# Side-chain substitutions in a minibinder against Cas2

The target is CRISPR-associated endoribonuclease Cas2 2 from Archaeoglobus fulgidus.

Target sequence: MVVIVYVIVAYDVNVERVNRVKKFLRRYLNWVQNSLFEGELSSADLEEVKMGLREIINEDEDMVVIYRFRSADAFKREVMGIEKGLGGEEVI

Starting minibinder, the first template: FLERLRRALRRGDFEGARRVAEAKARELRRRDPDAELYLSSSEDPDYVHFTAEFRSPEGRVLIIQLKRDKKTNRLVGVLVIQGREPQ

All structures and binding outcomes described here are computational predictions, and none comes from an experiment.

## Round 1: R10Y+Y38D

With R10Y+Y38D, predicted affinity decreases sharply, and the template is retained. Binder Arg10, in helix 1, has no stable partner, whereas Tyr38, in strand 1, rests against target Met63 and Val65. The variant cannot be placed reliably on the target. Trading an aromatic ring for a carboxylate beside hydrophobic residues is a plausible cause, although the two substitutions are not tested separately.

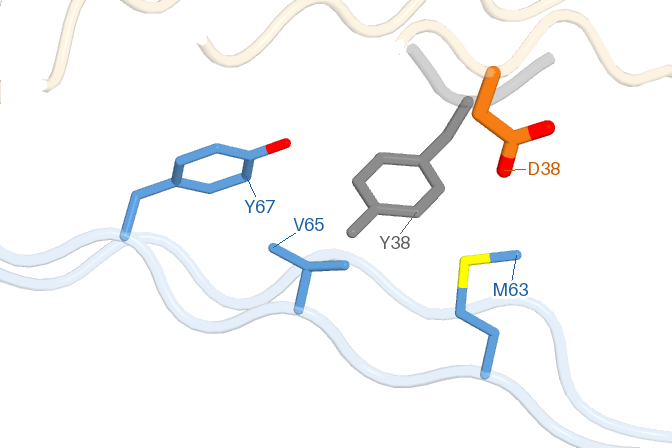
Y38D is shown near target Met63, Val65 and Tyr67, with the old side chain gray, the new one orange and target residues blue. In every panel, a dashed line is a polar contact in that particular model; some don't hold up in repeat predictions, and the text doesn't count them.

## Round 2: H49Y

H49Y leaves predicted affinity essentially unchanged and is not adopted. In binder strand 2, His49 lies against target Asn34. The longer tyrosine keeps that contact, reaches target Gln33 and hydrogen-bonds to target Lys84. Hydrophobic contacts with target Val65, Phe75 and Ile82 are lost elsewhere, which may cancel the gains.

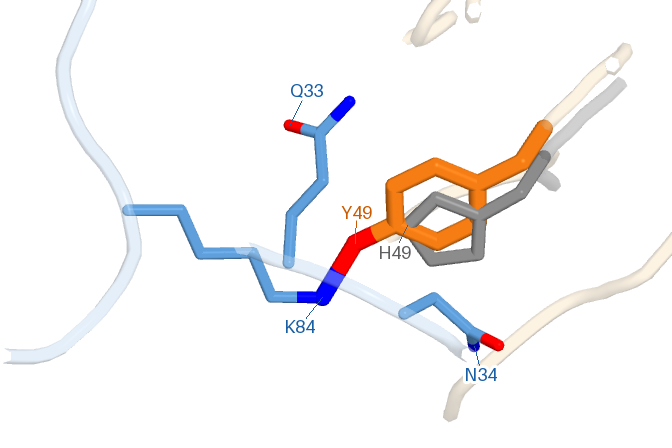
H49Y is shown with target Gln33, Asn34 and Lys84.

## Round 3: G83A

G83A brings a large decrease in predicted affinity and is discarded. Gly83, in binder strand 4, only grazes target Phe69, Ala74 and Phe75, and the alanine variant yields no dependable model of the complex. The site may lack room for even a methyl group, or may need a backbone conformation that glycine adopts more easily.

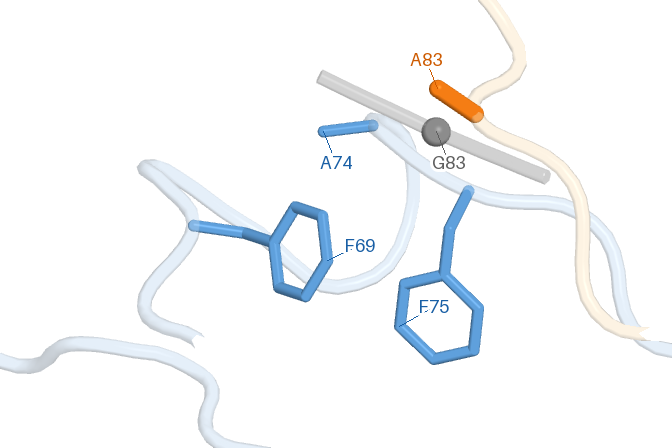
G83A appears beside target Phe69, Ala74 and Phe75.

## Round 4: L79Y

After L79Y, predicted affinity decreases, so the template stands. Leu79 of binder strand 4 contacts target Gln33 and Arg77. Tyrosine gives up Gln33 but adds target Val32, Leu36 and Val79, plus a hydrogen bond to target Glu38. Meanwhile, other binder residues lose their packing against target Val65 and Ile82. The bulky ring may shift the interface at a cost that its new contacts do not repay.

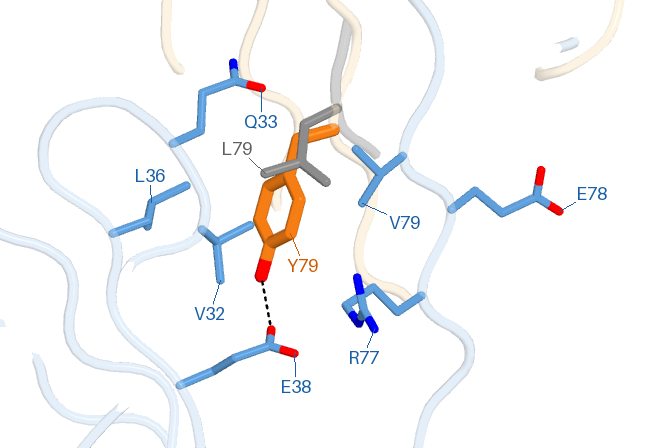
L79Y is drawn among target Val32, Gln33, Leu36, Glu38, Arg77 and Val79.

## Round 5: H49Q+V80D

The pair H49Q+V80D makes little difference to predicted affinity and is set aside. Binder Gln49 hydrogen-bonds to the backbone of target Asn34, while binder Ser42 and Gln65 lose their bonds to that residue. In binder strand 4, Asp80 preserves the backbone hydrogen bond that valine makes with target Glu78. Because this contact uses the main chain, it can probably tolerate a very different side chain.

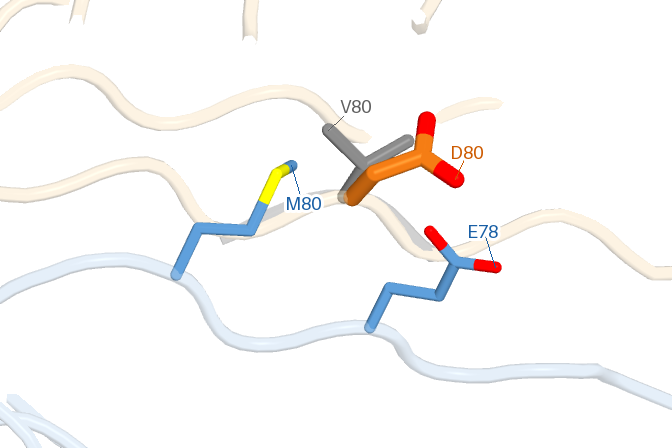
V80D is shown with target Glu78 and Met80.

## Round 6: H49E+E85A

For H49E+E85A, predicted affinity decreases steeply, and neither substitution is kept. In the template, Glu85 of the terminal loop lies against target Tyr67 and Phe69 and hydrogen-bonds to the backbone of target Arg68. Alanine has neither that reach nor a polar side chain, and binder Glu49 would bring a negative charge beside target Asn34. Either could be harmful, but no reliable bound structure emerges to distinguish them.

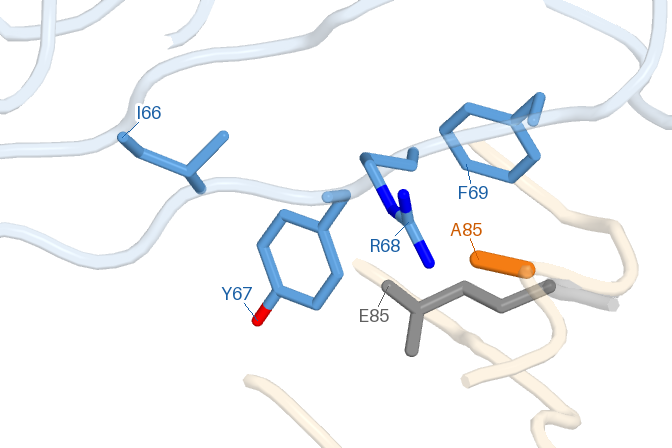
E85A appears alongside target Ile66, Tyr67, Arg68 and Phe69.

## Round 7: L9Y+E53Q

L9Y+E53Q increases predicted affinity, and this design becomes the template. In binder helix 1, Tyr9 keeps leucine's contact with target Met80 and extends to target Gly81, hydrogen-bonding to its backbone. In binder strand 2, Gln53 retains the hydrogen bond to target Tyr67 but packs less against it. Binder Val76 loses its hold on target Ile82. The gain could reflect tyrosine's reach, the removal of a charge near a largely nonpolar surface, or both.

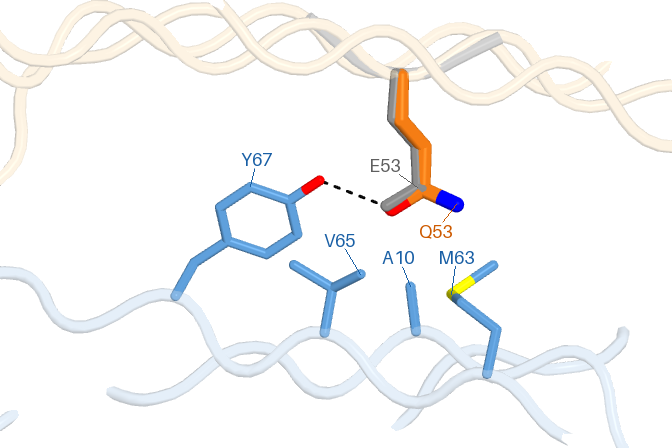
E53Q is shown with target Ala10, Met63, Val65 and Tyr67.

## Round 8: R6N

Under R6N, predicted affinity holds about level, and the template keeps arginine. Arg6, in binder helix 1, forms a salt bridge with target Glu78 and touches target Met80; asparagine retains only the latter contact. Either the salt bridge contributes little, or gains elsewhere offset it, such as a hydrogen bond from binder His49 to target Asn34.

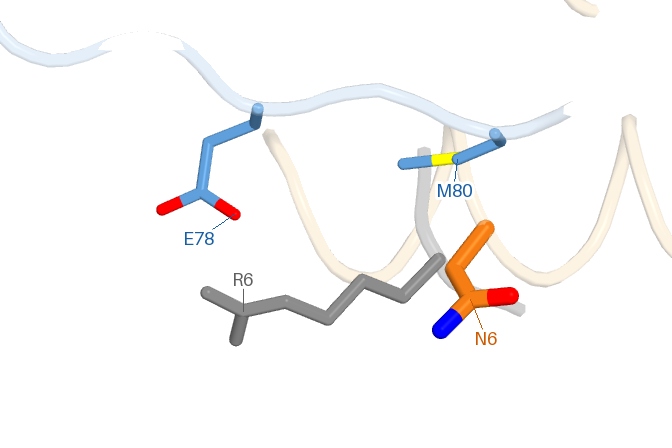
R6N is drawn beside target Glu78 and Met80.

## Round 9: V76M+V78I

V76M+V78I produces no appreciable change in predicted affinity and is not carried forward. Both positions lie in binder strand 4. Ile78 reproduces valine's packing and backbone pairing with target Met80. Val76 only brushes the target, while Met76 reaches target Leu86. Hydrogen bonds elsewhere are both gained and lost, suggesting a rearrangement without net benefit.

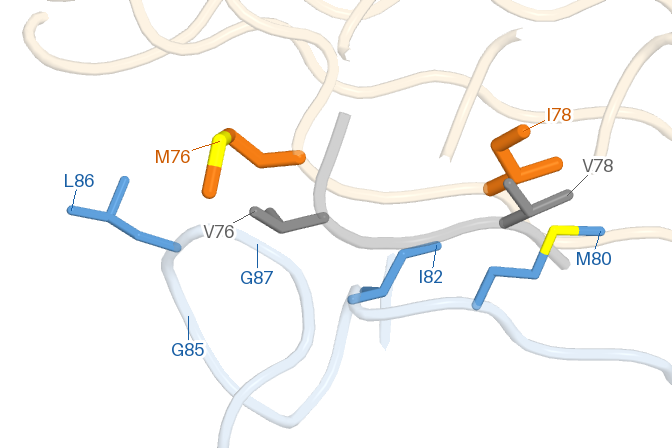
V76M+V78I is shown with target Met80, Ile82, Gly85, Leu86 and Gly87.

## Round 10: V80H+E85S

With V80H+E85S, predicted affinity decreases greatly, leaving the template in place. Binder His80 still pairs with the backbone of target Glu78. Binder Ser85 keeps the bond to target Arg68 and the contact with target Phe69, but no longer meets target Tyr67. Binder Val61 also parts from Phe69. These modest changes do not fully explain so large a drop. As in round 6, shortening Glu85 is a suspect, but its effect is not isolated.

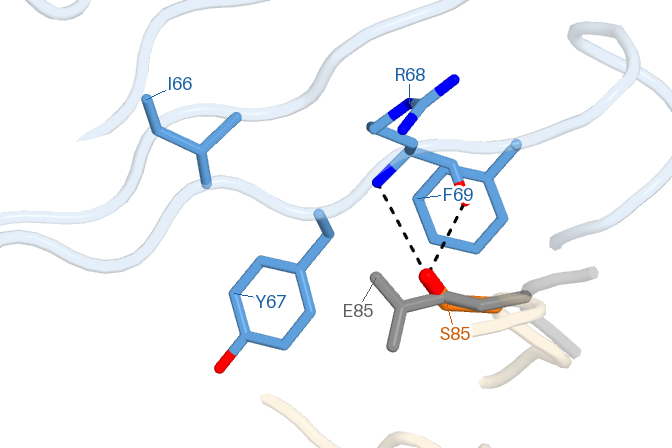
E85S appears with target Ile66, Tyr67, Arg68 and Phe69.

## Round 11: H49Y+P86L

On introducing H49Y+P86L, predicted affinity increases, and both substitutions enter the template. Binder Tyr49 contacts target Asn34 much as histidine does. In the binder's terminal loop, Pro86 touches target Phe69 and Arg70; leucine adds target Val5 and Arg68, along with a backbone hydrogen bond to Arg68. Unlike proline, leucine has an amide hydrogen to donate. Since H49Y alone is neutral on the earlier template, P86L is the likelier source of the gain, though the two may cooperate.

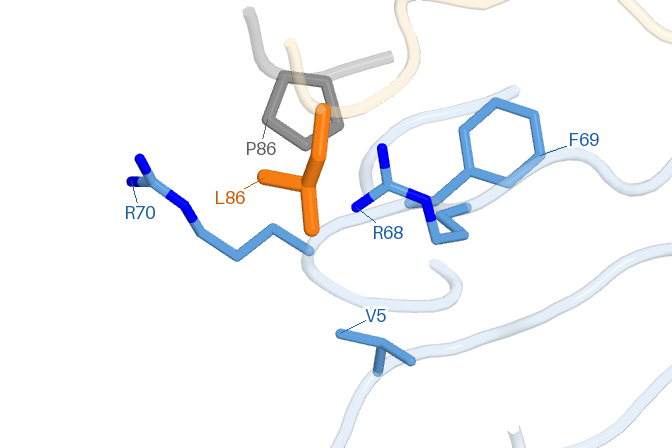
P86L is shown among target Val5, Arg68, Phe69 and Arg70.

## Round 12: R55S

R55S decreases predicted affinity and is dropped. From binder strand 2, Arg55 lies along target Tyr67 and hydrogen-bonds to the backbone of target Ile66. Serine loses the bond and scarcely reaches the ring. The position appears to favor a long side chain with a hydrogen-bond donor at its tip.

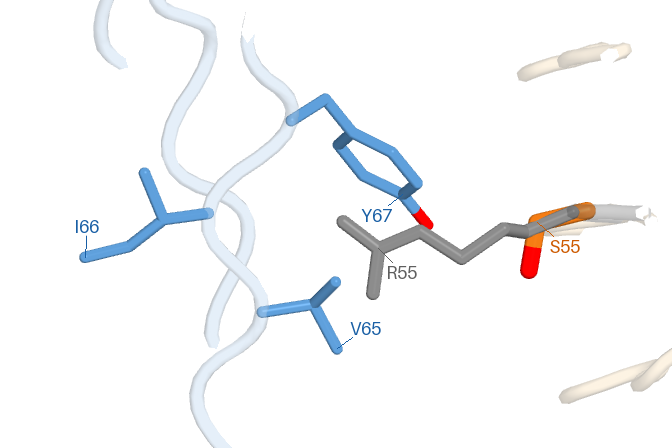
R55S is drawn with target Val65, Ile66 and Tyr67.

## Round 13: Y9A+L86P

Y9A+L86P leads to a decrease in predicted affinity, so the template is unchanged. Binder Ala9 still touches target Met80 but falls short of target Gly81. Binder Pro86 forfeits the contacts with target Val5 and Arg68, including the backbone bond. Both losses fit the interpretations of rounds 7 and 11, although their separate costs are unknown.

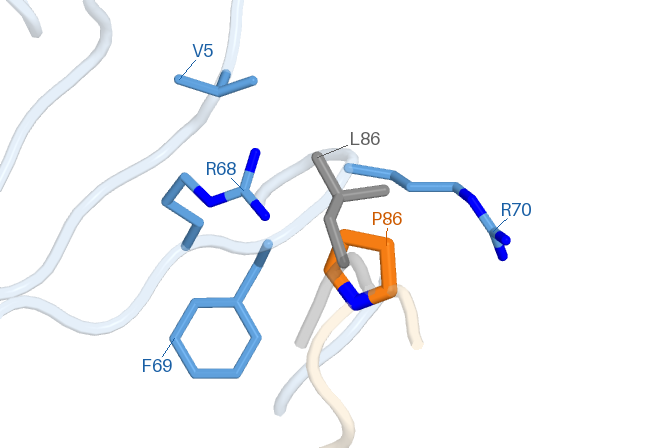
L86P appears beside target Val5, Arg68, Phe69 and Arg70.

## Round 14: L79I

With L79I, predicted affinity increases slightly, and the substitution is kept. Binder Ile79 stays against target Gln33 but releases target Arg77. Binder Ile81 now contacts Arg77, and binder Tyr49 reaches Gln33. Isoleucine's β-branched shape suits a strand and may help its neighbors settle, without the bulk of the tyrosine in round 4.

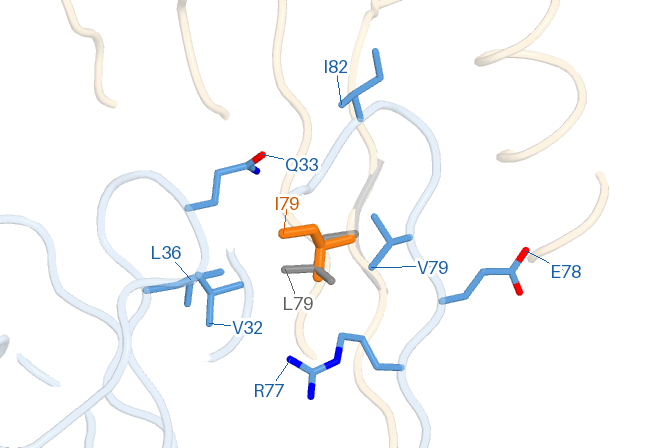
L79I is shown with target Val32, Gln33, Leu36, Arg77 and Val79.

## The resulting design

The best design carries L9Y+H49Y+E53Q+L79I+P86L. Its predicted affinity is far higher than that of the starting minibinder, and its interface is modelled with confidence.

Final sequence: FLERLRRAYRRGDFEGARRVAEAKARELRRRDPDAELYLSSSEDPDYVYFTAQFRSPEGRVLIIQLKRDKKTNRLVGVIVIQGRELQ

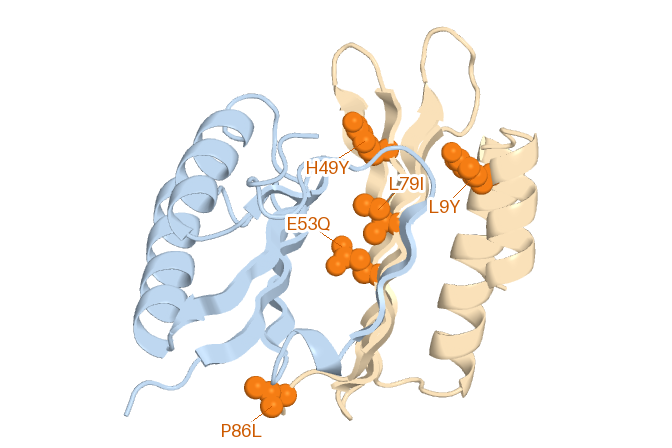
The whole final complex is shown with the target pale blue, the binder pale orange and the side chains that differ from the start as orange spheres.

## What this target wants from a binder

The predictions favor a binder strand that pairs with the target's backbone: binder Val78, Val80, Gln82 and Arg84 bond to target Met80, Glu78, Lys76 and Ala74, respectively. Along this strand they prefer glycine at position 83 and an aliphatic residue at 79, with isoleucine slightly ahead of leucine. Hydrophobic contacts accompany the pairing, with binder Tyr38 on target Met63 and Val65, binder Val61 and Ile63 on target Tyr67, and binder Ile81 on target Ile8 and Phe75.

Around target Ile66 to Arg70, the favored binder offers a long hydrogen-bond donor at 55, glutamine at 53, glutamate at 85 and, at 86, a hydrophobic residue with a free backbone amide. Binder Tyr9 covers target Met80 and Gly81. Support for the choices at 9, 38, 53, 85 and 86 comes only from paired substitutions. Binder positions 6, 49, 76 and 78 accept some alternative side chains with little predicted effect.

The predictions argue against adding a side chain at 83, placing a bulky ring at 79 or shortening Arg55. Less certainly, they also disfavor an acid at 38, a small residue at 85 and proline at 86.